# Antibody Fv substitutions against a Pithovirus beta-sandwich protein

The target is a beta-sandwich protein from Pithoviruses, possibly a single domain of it.

Target sequence (residues cited without a prefix): MSVIVKVSEKSPSHPFYGQGSKMGYTINGHSGPTLNLKRGITVTFDIDTRGHPFYFTTNSTGGKGFPGSIMGNISPVEVGKMTITIDSRFPSNLQIYYQCGVHPKMGGYVIIKEPKPNVKHGDIIRVNPKYSLKHN

Starting Fv (heavy chain H: and light chain L:, each numbered sequentially): VH: QVKLQQSGAEFVKAGASVKLSCKTSGYSITSIAMHWVKQSPGQGLEWIGEILPAEGKINYNQKFKGKATLTVDKSSSTAYMHLNSLTSEDSAVYYCTSLIRGIMSWGQGTTVTVSS VL: DIELTQSPLSLPVSLGDQASISCTSSQSDDEVTFFATPHWYLQKPGQSPKLLIYTLSRRASGVPDRFSGSGSGTDFTLKISRVEAADLGIYFCSQSLGGLLTFGGGTKLEIK

A model of the two together, with the target as the first chain:
């Protein structure tokens, strides 16, 4: 499946509609959709959002200066491909977003789908959080 | 916060039509996507359709095409659903729901009772 | 078309029990598994449905932290860590993708 990122005016379904920028990311034509990213996969985003550098963050607003960036050595992208592996830079204990590094609240939520634990019937398992990721 | 106030209960004969209303407040009606949902007695929820007043777009569940007609009066901030050719199978509670920021808010429901 | 299957249809409990409600999507294609996320609603007797959990695991305003949502692939779960009388009613899962809205058949949480 191709993952295509563009910009358009937000629709009412956008998670930040009426907040921040009037413009928002679309992904495969959906306005501000939640991304369900399985831990361990590698995803390539085809990004055509000139003037709106796309990045992953723990900051719910994004905006100027790339606050809360979890990108590490991967640069934000305005036009081109971003290839990223859903590894430990994506924390399990914090809400993750995709956002613009210029304008506020253009992006949306990211959910990391963790591997299913091998649990017996009726068990409840909590995975201890990791605090290994830091941001610029 | 969007608030939705629906019209009162309807008691109608089979073969008649009914027009249900849903008045919005707290947001401009052009800033929301309005959905309509049917709940039959003791049953689950069925999506009827949506109207996006800003774009004038209407999408129907195929099951309800020809049965339901969705409209909006922007000046009164009121959404409407017209149900035609009523039968006892149309007896249900009908909800309007608004979608904003991916979150739905529900009206209180309107009960429609169709007598033979 | 997406179907949502809830399990169980009826869940009798004692107050203070843990409860777990399942919702499974019939669709497993990449678009659905990549973008579609469940919401959960509670309909108390005589009331309209009210949002409980949105976007898989996010609690709506005023919803206590004993409610949690989770999921993997097309399988979603709502858990209640300690059932209270106020939690009784019918639970619905839903999915929305591209403006289309689908509901599960409901799970009635009731006292034994």
């Amino acid at each position: 499946m191709s993952v295509i990122v563009k910009v358009s005016e937000k629709s009412p379904s956008h998670p930040f509609y009426g907040q921040g920028s009037k413009m928002g990311y679309t992904i495969n034509g959906h306005s501000g959709p939640t991304l369900n990213l399985k831990r361990g996969i590698t995803v390539t985003f085809d990004i055509d959002t000139r003037g709106h550098p796309f990045y992953f963050t723990t900051n719910s607003t994004g905006g100027k200066g790339f606050p809360g960036s979890i990108m590490g050595n991967i640069s934000p992208v305005e036009v081109g491909k971003m290839t990223i592996t859903i590894d430990s830079r994506f924390p399990s204990n914090l809400q993750i977003y995709y956002q613009c590094g210029v304008h506020p609240k253009m992006g949306g939520y990211v959910i990391i789908k963790e591997p299913k634990p091998n649990v017996k019937h009726g068990d409840i398992i909590r995975v201890n959080p990791k605090y290994s990721l830091k941001h610029n | 916060q969007v608030k939705l106030q629906q019209s009162g209960a309807e008691f109608v004969k089979a073969g008649a039509s009914v027009k249900l209303s849903c008045k919005t407040s707290g947001y401009s009606i052009t800033s929301i996507a309005m959905h309509w949902v049917k709940q039959s007695p003791g049953q689950g929820l069925e999506w009827i359709g949506e109207i996006l007043p800003a774009e004038g777009k209407i999408n129907y569940n195929q099951k309800f095409k020809g049965k339901a007609t969705l409209t909006v009066d922007k000046s009164s901030s009121t959404a409407y659903m017209h149900l035609n050719s009523l039968t006892s199978e149309d007896s249900a509670v009908y909800y309007c729901t608004s979608l904003i920021r991916g979150i739905m808010s529900w009206g209180q429901g309107t009960t429609v009772t169709v007598s033979s | 078309d997406i179907e949502l299957t809830q399990s169980p249809l009826s869940l009798p409990v004692s107050l203070g029990d843990q409860a777990s409600i399942s919702c499974t999507s019939s669709q497993s294609d990449d678009e659905v598994t990549f973008f579609a996320t469940p919401h959960w609603y509670l309909q108390k007797p005589g009331q309209s449905p009210k949002l409980l959990i949105y976007t898989l695991s996010r609690r709506a305003s005023g919803v206590p932290d004993r409610f949690s949502g989770s999921g993997s692939g097309t399988d979603f779960t709502l858990k209640i860590s300690r059932v209270e009388a106020a939690d009784l009613g019918i639970y619905f899962c839903s999915q929305s993708l591209g403006g289309l809205l689908t509901f599960g058949g409901g799970t009635k949480l009731e006292i034994k």

All structures and binding effects described here are computed rather than measured.

## 1. H:A33M and H:G102K

With H:A33M in CDR-H1 and H:G102K in CDR-H3, the candidate ranks worse than the starting design. The original H:Ala33 grazes the target's Pro12, and H:Gly102 lies lightly against the loop from Pro12 to His14. A charged lysine may be unwelcome there, but the new complex cannot be modelled reliably, so the cause remains open.

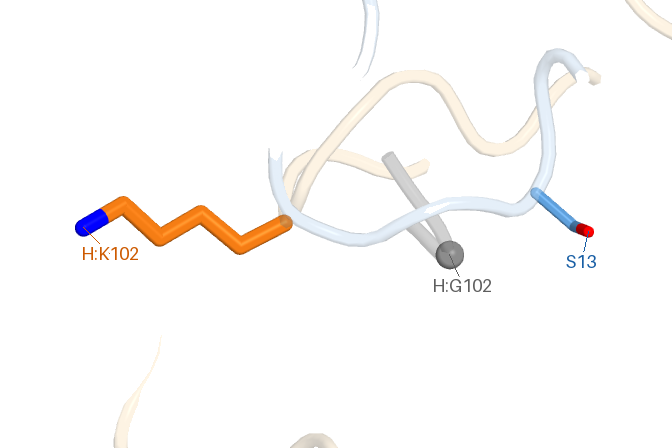
H:G102K near Ser13, with the variant overlaid on the earlier pose, the old side chain gray, the new one orange and the target blue. Here and below, any dashes link polar atoms that lie close in one sampled model; the description keeps to bonds found in a majority of the models.

## 2. L:E31D and L:F34L

The CDR-L1 pair L:E31D and L:F34L ranks better and becomes the running best. Where L:Glu31 only brushed Met1, L:Asp31 forms a salt bridge and a backbone hydrogen bond with Lys38 and rests against Ile41. L:Leu34 keeps the phenylalanine's contacts with Met1 and Leu35 and trades Val3 for Ile27, Asn28 and Pro33.

Nearby, the backbone of L:Asp29 gains a hydrogen bond to Lys38, as do those of L:Thr33 and L:Phe35 to Asn36. The smaller side chains may together let the loop settle along this target strand.

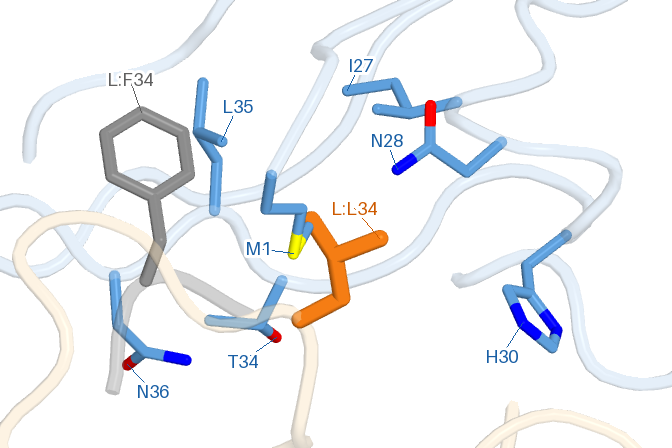
L:F34L near Met1, Ile27, Asn28 and Leu35, with the old binder overlaid on the new pose.

## 3. L:L34M and L:L56A

Combining L:L34M with L:L56A in CDR-L2 ranks worse. L:Met34 retains most of the leucine's partners but loses Met1, and L:Ala56 gives up a faint contact with Ile111. The pose shifts, bringing H:Ala33 against Pro12 while L:Thr33 loses a backbone hydrogen bond to Asn36. Either the flexible methionine or the shortened side chain at L:56 could loosen the fit.

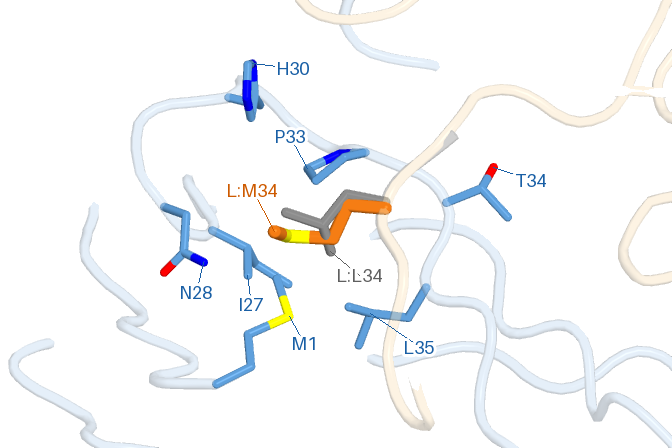
L:L34M among Met1, Ile27, Asn28, Pro33 and Leu35.

## 4. L:L56Y and L:L97F

This candidate carries L:L56Y and, in CDR-L3, L:L97F, and it ranks far worse. L:Tyr56 meets Ile111 more fully than leucine does, but L:Phe97 loses the contact with His30. The backbone of L:Phe35 also switches its hydrogen bond from Asn36 to Thr34. The added packing apparently cannot offset these disturbances.

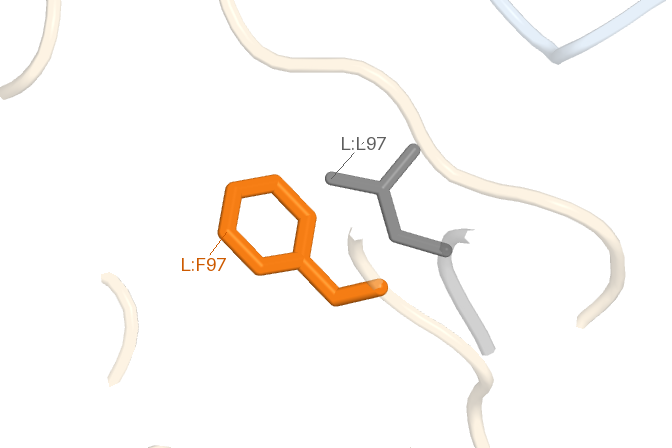
L:L97F, with the old binder overlaid on the new pose and no target residue close enough to draw.

## 5. H:A33L and L:G98E

H:A33L together with L:G98E ranks better, and both are carried forward. H:Leu33 grazes Pro12 much as alanine does. L:Glu98 reaches lightly toward Ser11, Ser13 and Ser31, where glycine has no lasting contact, and their hydroxyls are plausible partners for a carboxylate.

Elsewhere, H:Leu99 meets Ser13, H:Arg101 exchanges Phe16 for Gln19, and L:Ser72 bonds to the Glu114 backbone. The gain may come from several small adjustments.

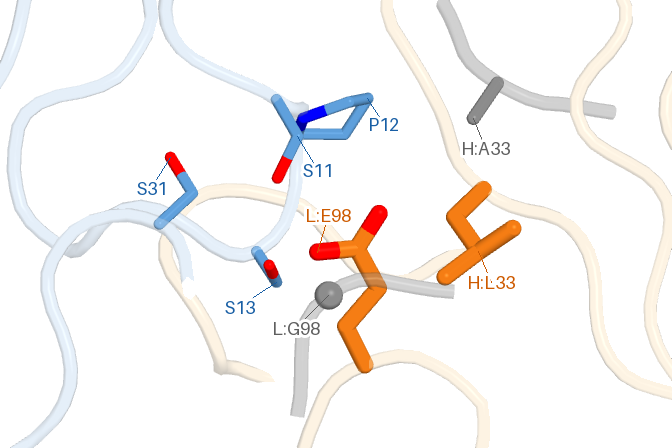
L:G98E and H:A33L beside Ser11, Pro12, Ser13 and Ser31.

## 6. H:A54K and H:G102L

Adding H:A54K in CDR-H2 and H:G102L gives a candidate that ranks better and takes over as the running best. H:Lys54 forms a salt bridge with Glu9, which alanine cannot do. H:Leu102 replaces glycine's faint loop contacts with packing against Pro15 and Tyr109. The pose shifts, and H:Arg101 regains Phe16.

Both substitutions suit their partners chemically. Given the lysine in candidate 1, H:102 seems to accept bulk more readily when it is nonpolar.

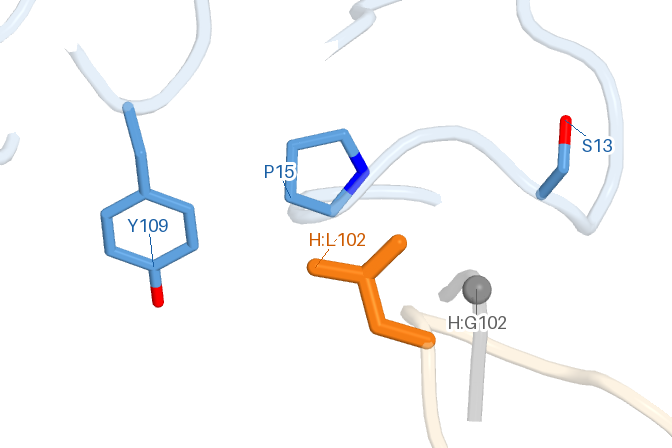
H:G102L with Ser13, Pro15 and Tyr109.

## 7. L:D29E and L:V32F

The substitutions L:D29E and L:V32F rank far worse. L:Asp29 pairs with Lys38 and Lys113 in the running best, but L:Glu29 holds neither despite having the same charge. L:Phe32 keeps the valine's Met1 and Leu37 contacts and exchanges Val43 for Val3 and Leu35. L:Asp31 also loses its salt bridge to Lys38, suggesting that the larger residues disturb the seating of CDR-L1.

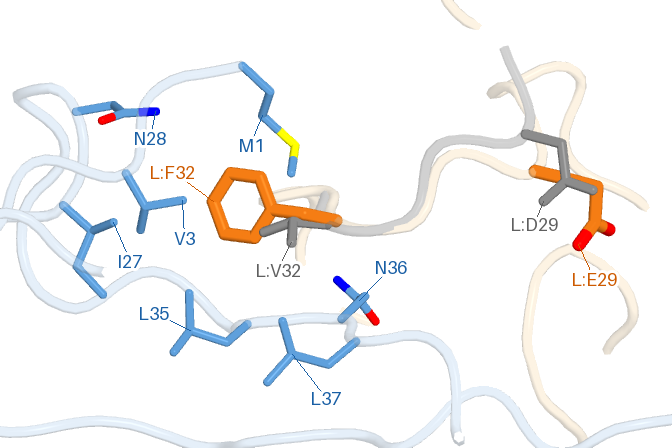
L:V32F and L:D29E, with Met1, Val3, Leu35 and Leu37 among the target residues shown.

## 8. L:S28G and L:L34M

Paired with L:S28G, L:L34M ranks worse. Neither serine nor glycine at L:28 stays in touch with the target. L:Met34 adds His30 and Pro33 to the leucine's Ile27 and Asn28 contacts, and L:Thr33 gains a hydrogen bond to Asn36, while L:Asp29 loses Lys113. The contacts do not clearly explain the decline, although glycine and methionine could both make the loop more mobile.

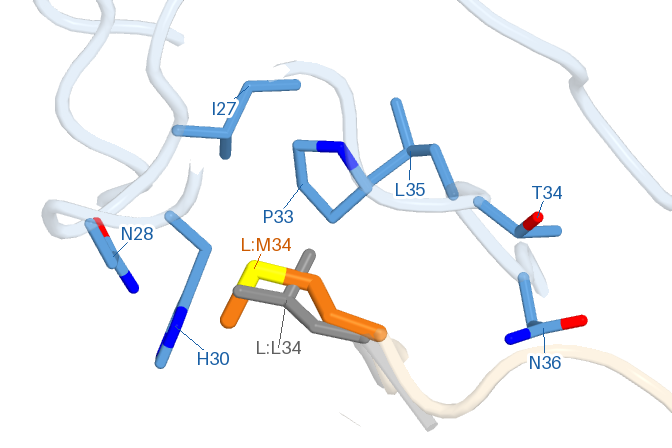
L:L34M near Ile27, Asn28, His30 and Pro33.

## 9. H:S31D and L:P38G

With H:S31D in CDR-H1 and L:P38G in CDR-L1, the design ranks better and is the new running best. H:Asp31 keeps the serine's packing against Tyr17 and adds a hydrogen bond to it. L:38 has no lasting target contact before or after, so any effect of removing proline is probably conformational.

L:Thr33 gains a hydrogen bond to Asn36, and L:Leu56 settles against Ile111. L:Asp29 loses its salt bridges to Lys38 and Lys113, which suggests that they are dispensable.

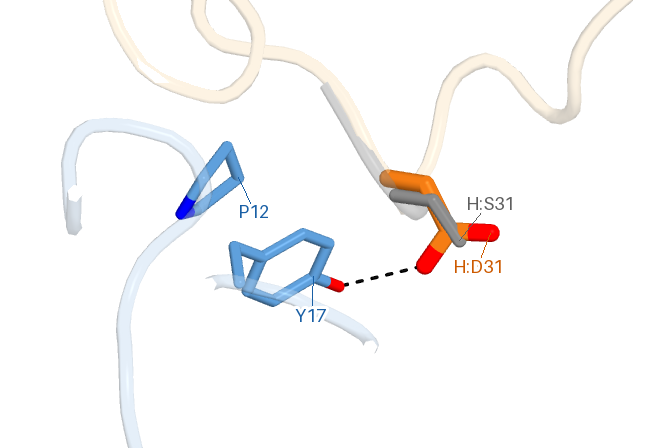
H:S31D beside Pro12 and Tyr17.

## 10. L:D30T and L:T55S

L:D30T with L:T55S ranks about the same, leaving the running best in place. L:Thr30 lacks the aspartate's backbone hydrogen bond to Lys113, but L:Asp75 picks up a salt bridge to that lysine, possibly compensating. L:Ser55 contacts Tyr109 as threonine does, so the methyl group appears to matter little.

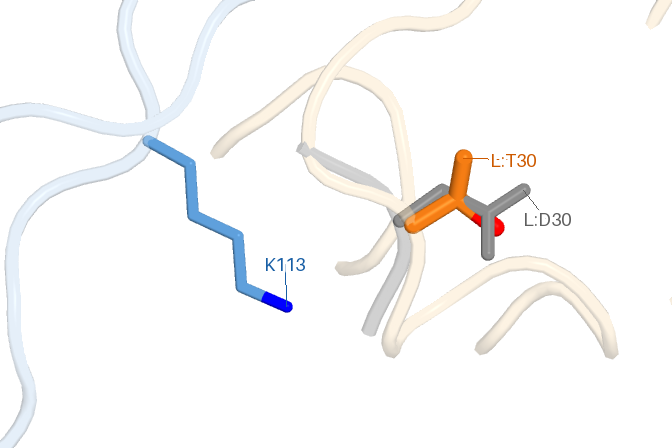
L:D30T near Lys113.

## 11. L:L34Y and L:L97Y

Introducing tyrosines through L:L34Y and L:L97Y ranks far worse. L:Tyr97 preserves the His30 contact, but L:Tyr34 leaves the leucine's site at Ile27, Asn28 and Pro33 and only skims Thr34, Leu35 and Asn36. As the pose shifts, L:Asp31 loses its Lys38 salt bridge and L:Thr33 loses hydrogen bonds to Asn36.

New salt bridges from L:Asp29 and L:Asp75 to Lys113 do not rescue the candidate. An aromatic ring at L:34 probably fits less well than leucine, consistent with candidate 2.

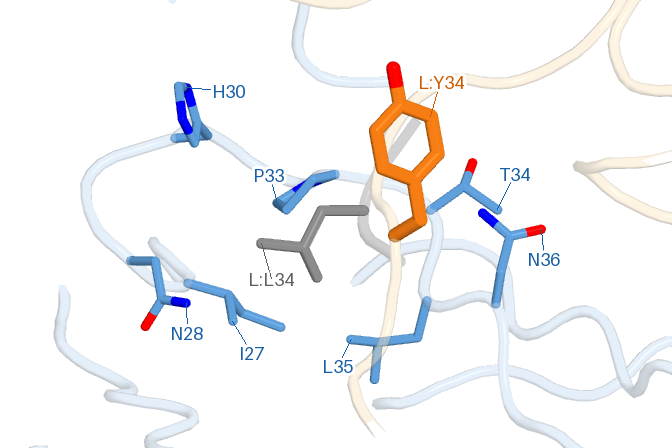
L:L34Y with Ile27, Asn28, Pro33, Thr34, Leu35 and Asn36.

## 12. L:F35N and L:R58N

The candidate bearing L:F35N and, in CDR-L2, L:R58N ranks worse. L:Asn35 preserves the hydrogen bond to Asn36, which is made through the backbone. L:Arg58 lies against Tyr109, whereas the shorter asparagine only brushes Tyr109 and Gln95. Reduced packing there may outweigh a new contact between H:Arg101 and Gln19, though the lost phenylalanine could also matter.

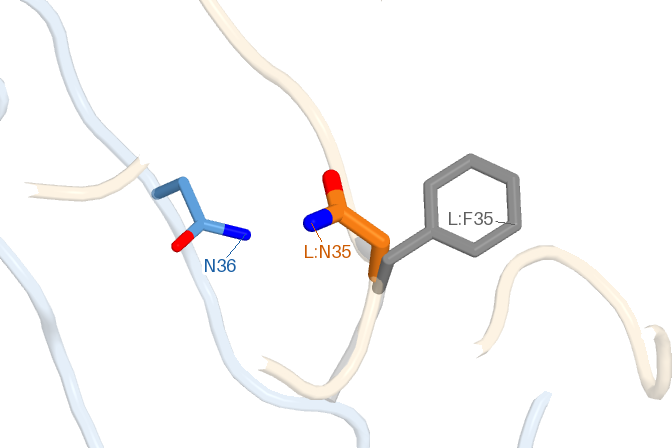
L:F35N beside Asn36.

## 13. H:R101T and L:R58I

Replacing arginines through H:R101T and L:R58I ranks far worse. H:Arg101 lies along Pro15, Phe16 and Tyr17 and hydrogen-bonds to the backbones of Pro12 and Tyr17. Threonine retains only Pro15, and L:Ile58 makes marginal contact with Tyr109.

H:Asp31 also loses its packing against Tyr17, and L:Thr33 and L:Phe35 lose bonds to Asn36, despite new CDR-L1 contacts with Thr34 and Leu35. The long, hydrogen-bonding side chain of H:Arg101 probably anchors the target loop.

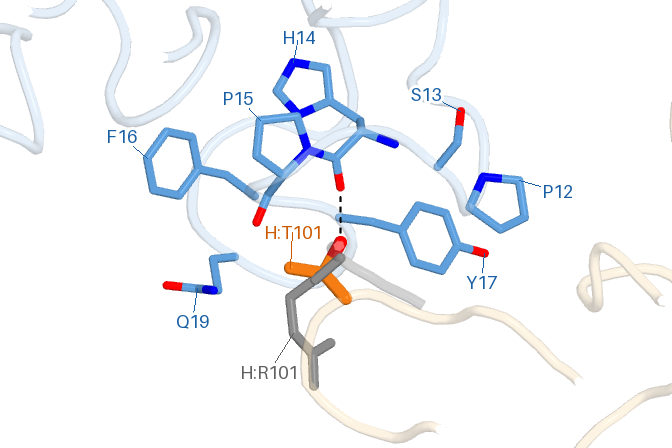
H:R101T beside the target loop containing Pro12, Pro15, Phe16 and Tyr17.

## 14. H:I32P and L:R58L

When H:I32P accompanies L:R58L, the design ranks worse. Local contacts change little, as H:Pro32 still grazes Pro12 and L:Leu58 still rests on Tyr109. Farther away, H:Leu52 loses Pro12, and the salt bridges from H:Lys54 to Glu9 and from L:Asp31 to Lys38 disappear. L:Asp29 takes up Lys38 and L:Thr55 meets Ile111, evidently without making up the difference. Proline may distort CDR-H1 and its neighbors, but its effect is not isolated.

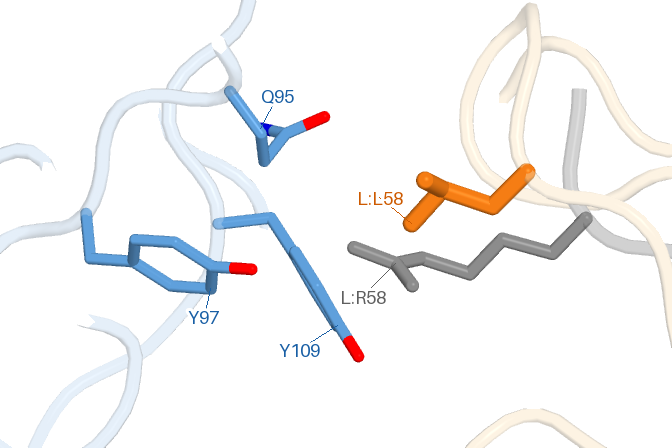
L:R58L near Gln95, Tyr97 and Tyr109.

## 15. H:K54Y and H:I100W

H:K54Y combined with H:I100W ranks far worse. Neutral H:Tyr54 only skims Glu9, forfeiting the lysine's salt bridge. H:Trp100 contacts Tyr17 as isoleucine does, but the pose shifts and H:Arg101 loses Phe16. The missing charge pair and the added bulk in CDR-H3 are both plausible causes.

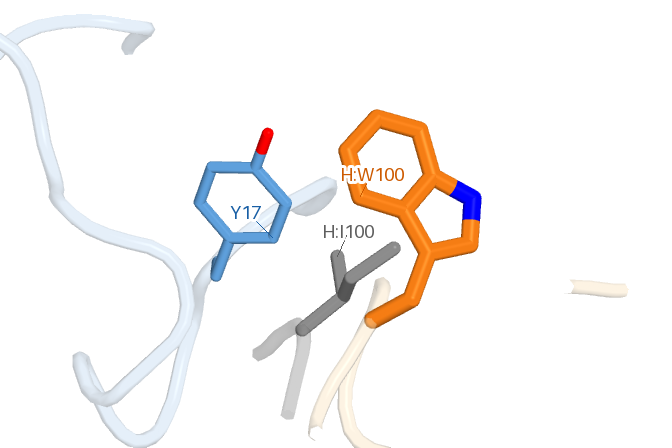
H:I100W beside Tyr17, with the old binder overlaid on the new pose.

## The best design and what the predictions favor

Candidate 9 is the best overall, ranking far better than the start with a confidently predicted interface. It carries H:S31D, H:A33L, H:A54K, H:G102L, L:E31D, L:F34L, L:P38G and L:G98E.

Final sequence: VH: QVKLQQSGAEFVKAGASVKLSCKTSGYSITDILMHWVKQSPGQGLEWIGEILPKEGKINYNQKFKGKATLTVDKSSSTAYMHLNSLTSEDSAVYYCTSLIRLIMSWGQGTTVTVSS VL: DIELTQSPLSLPVSLGDQASISCTSSQSDDDVTLFATGHWYLQKPGQSPKLLIYTLSRRASGVPDRFSGSGSGTDFTLKISRVEAADLGIYFCSQSLEGLLTFGGGTKLEIK

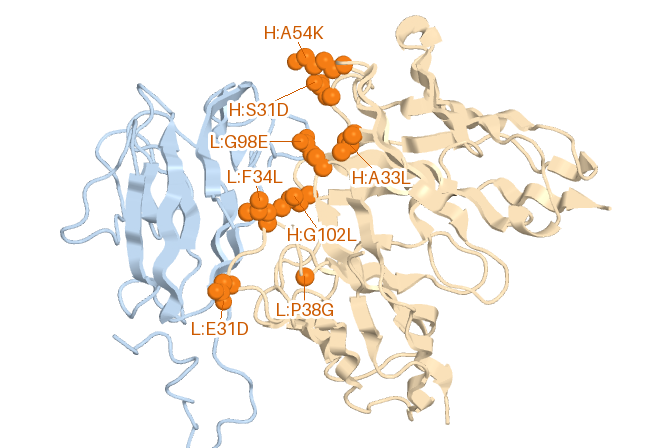
The final complex, with the target pale blue, the binder pale orange and side chains that differ from the start as orange spheres.

Because substitutions come in pairs, preferences at individual positions are inferences. On the heavy chain, the predictions favor arginine at H:101 along the loop from Pro12 to Tyr17, flanked by aliphatic residues: H:Ile100 against Tyr17 and H:Leu102 against Pro15 and Tyr109. They also favor a positive charge at H:54 for Glu9 and a hydrogen-bonding aspartate at H:31 for Tyr17.

On the light chain, they favor a CDR-L1 seated along the strand from Leu35 to Lys38. L:Asp31 pairs with Lys38, L:Thr33 and the L:35 backbone bond to Asn36, and compact hydrophobic side chains occupy L:32 and L:34. Leucines at L:56 and L:97 meet Ile111 and His30, L:Arg58 lies against Tyr109, and L:Glu98 hydrogen-bonds to Ser11 and Ser13. Contacts with Lys113 appear more negotiable.

The predictions disfavor aromatic replacements at L:32, L:34, L:56, L:97, H:54 and H:100, methionine at L:34, and shorter side chains in place of H:Arg101 or L:Arg58. Above all, they argue against gaining a local contact at the cost of the bonds to Asn36, Lys38 and the Tyr17 loop.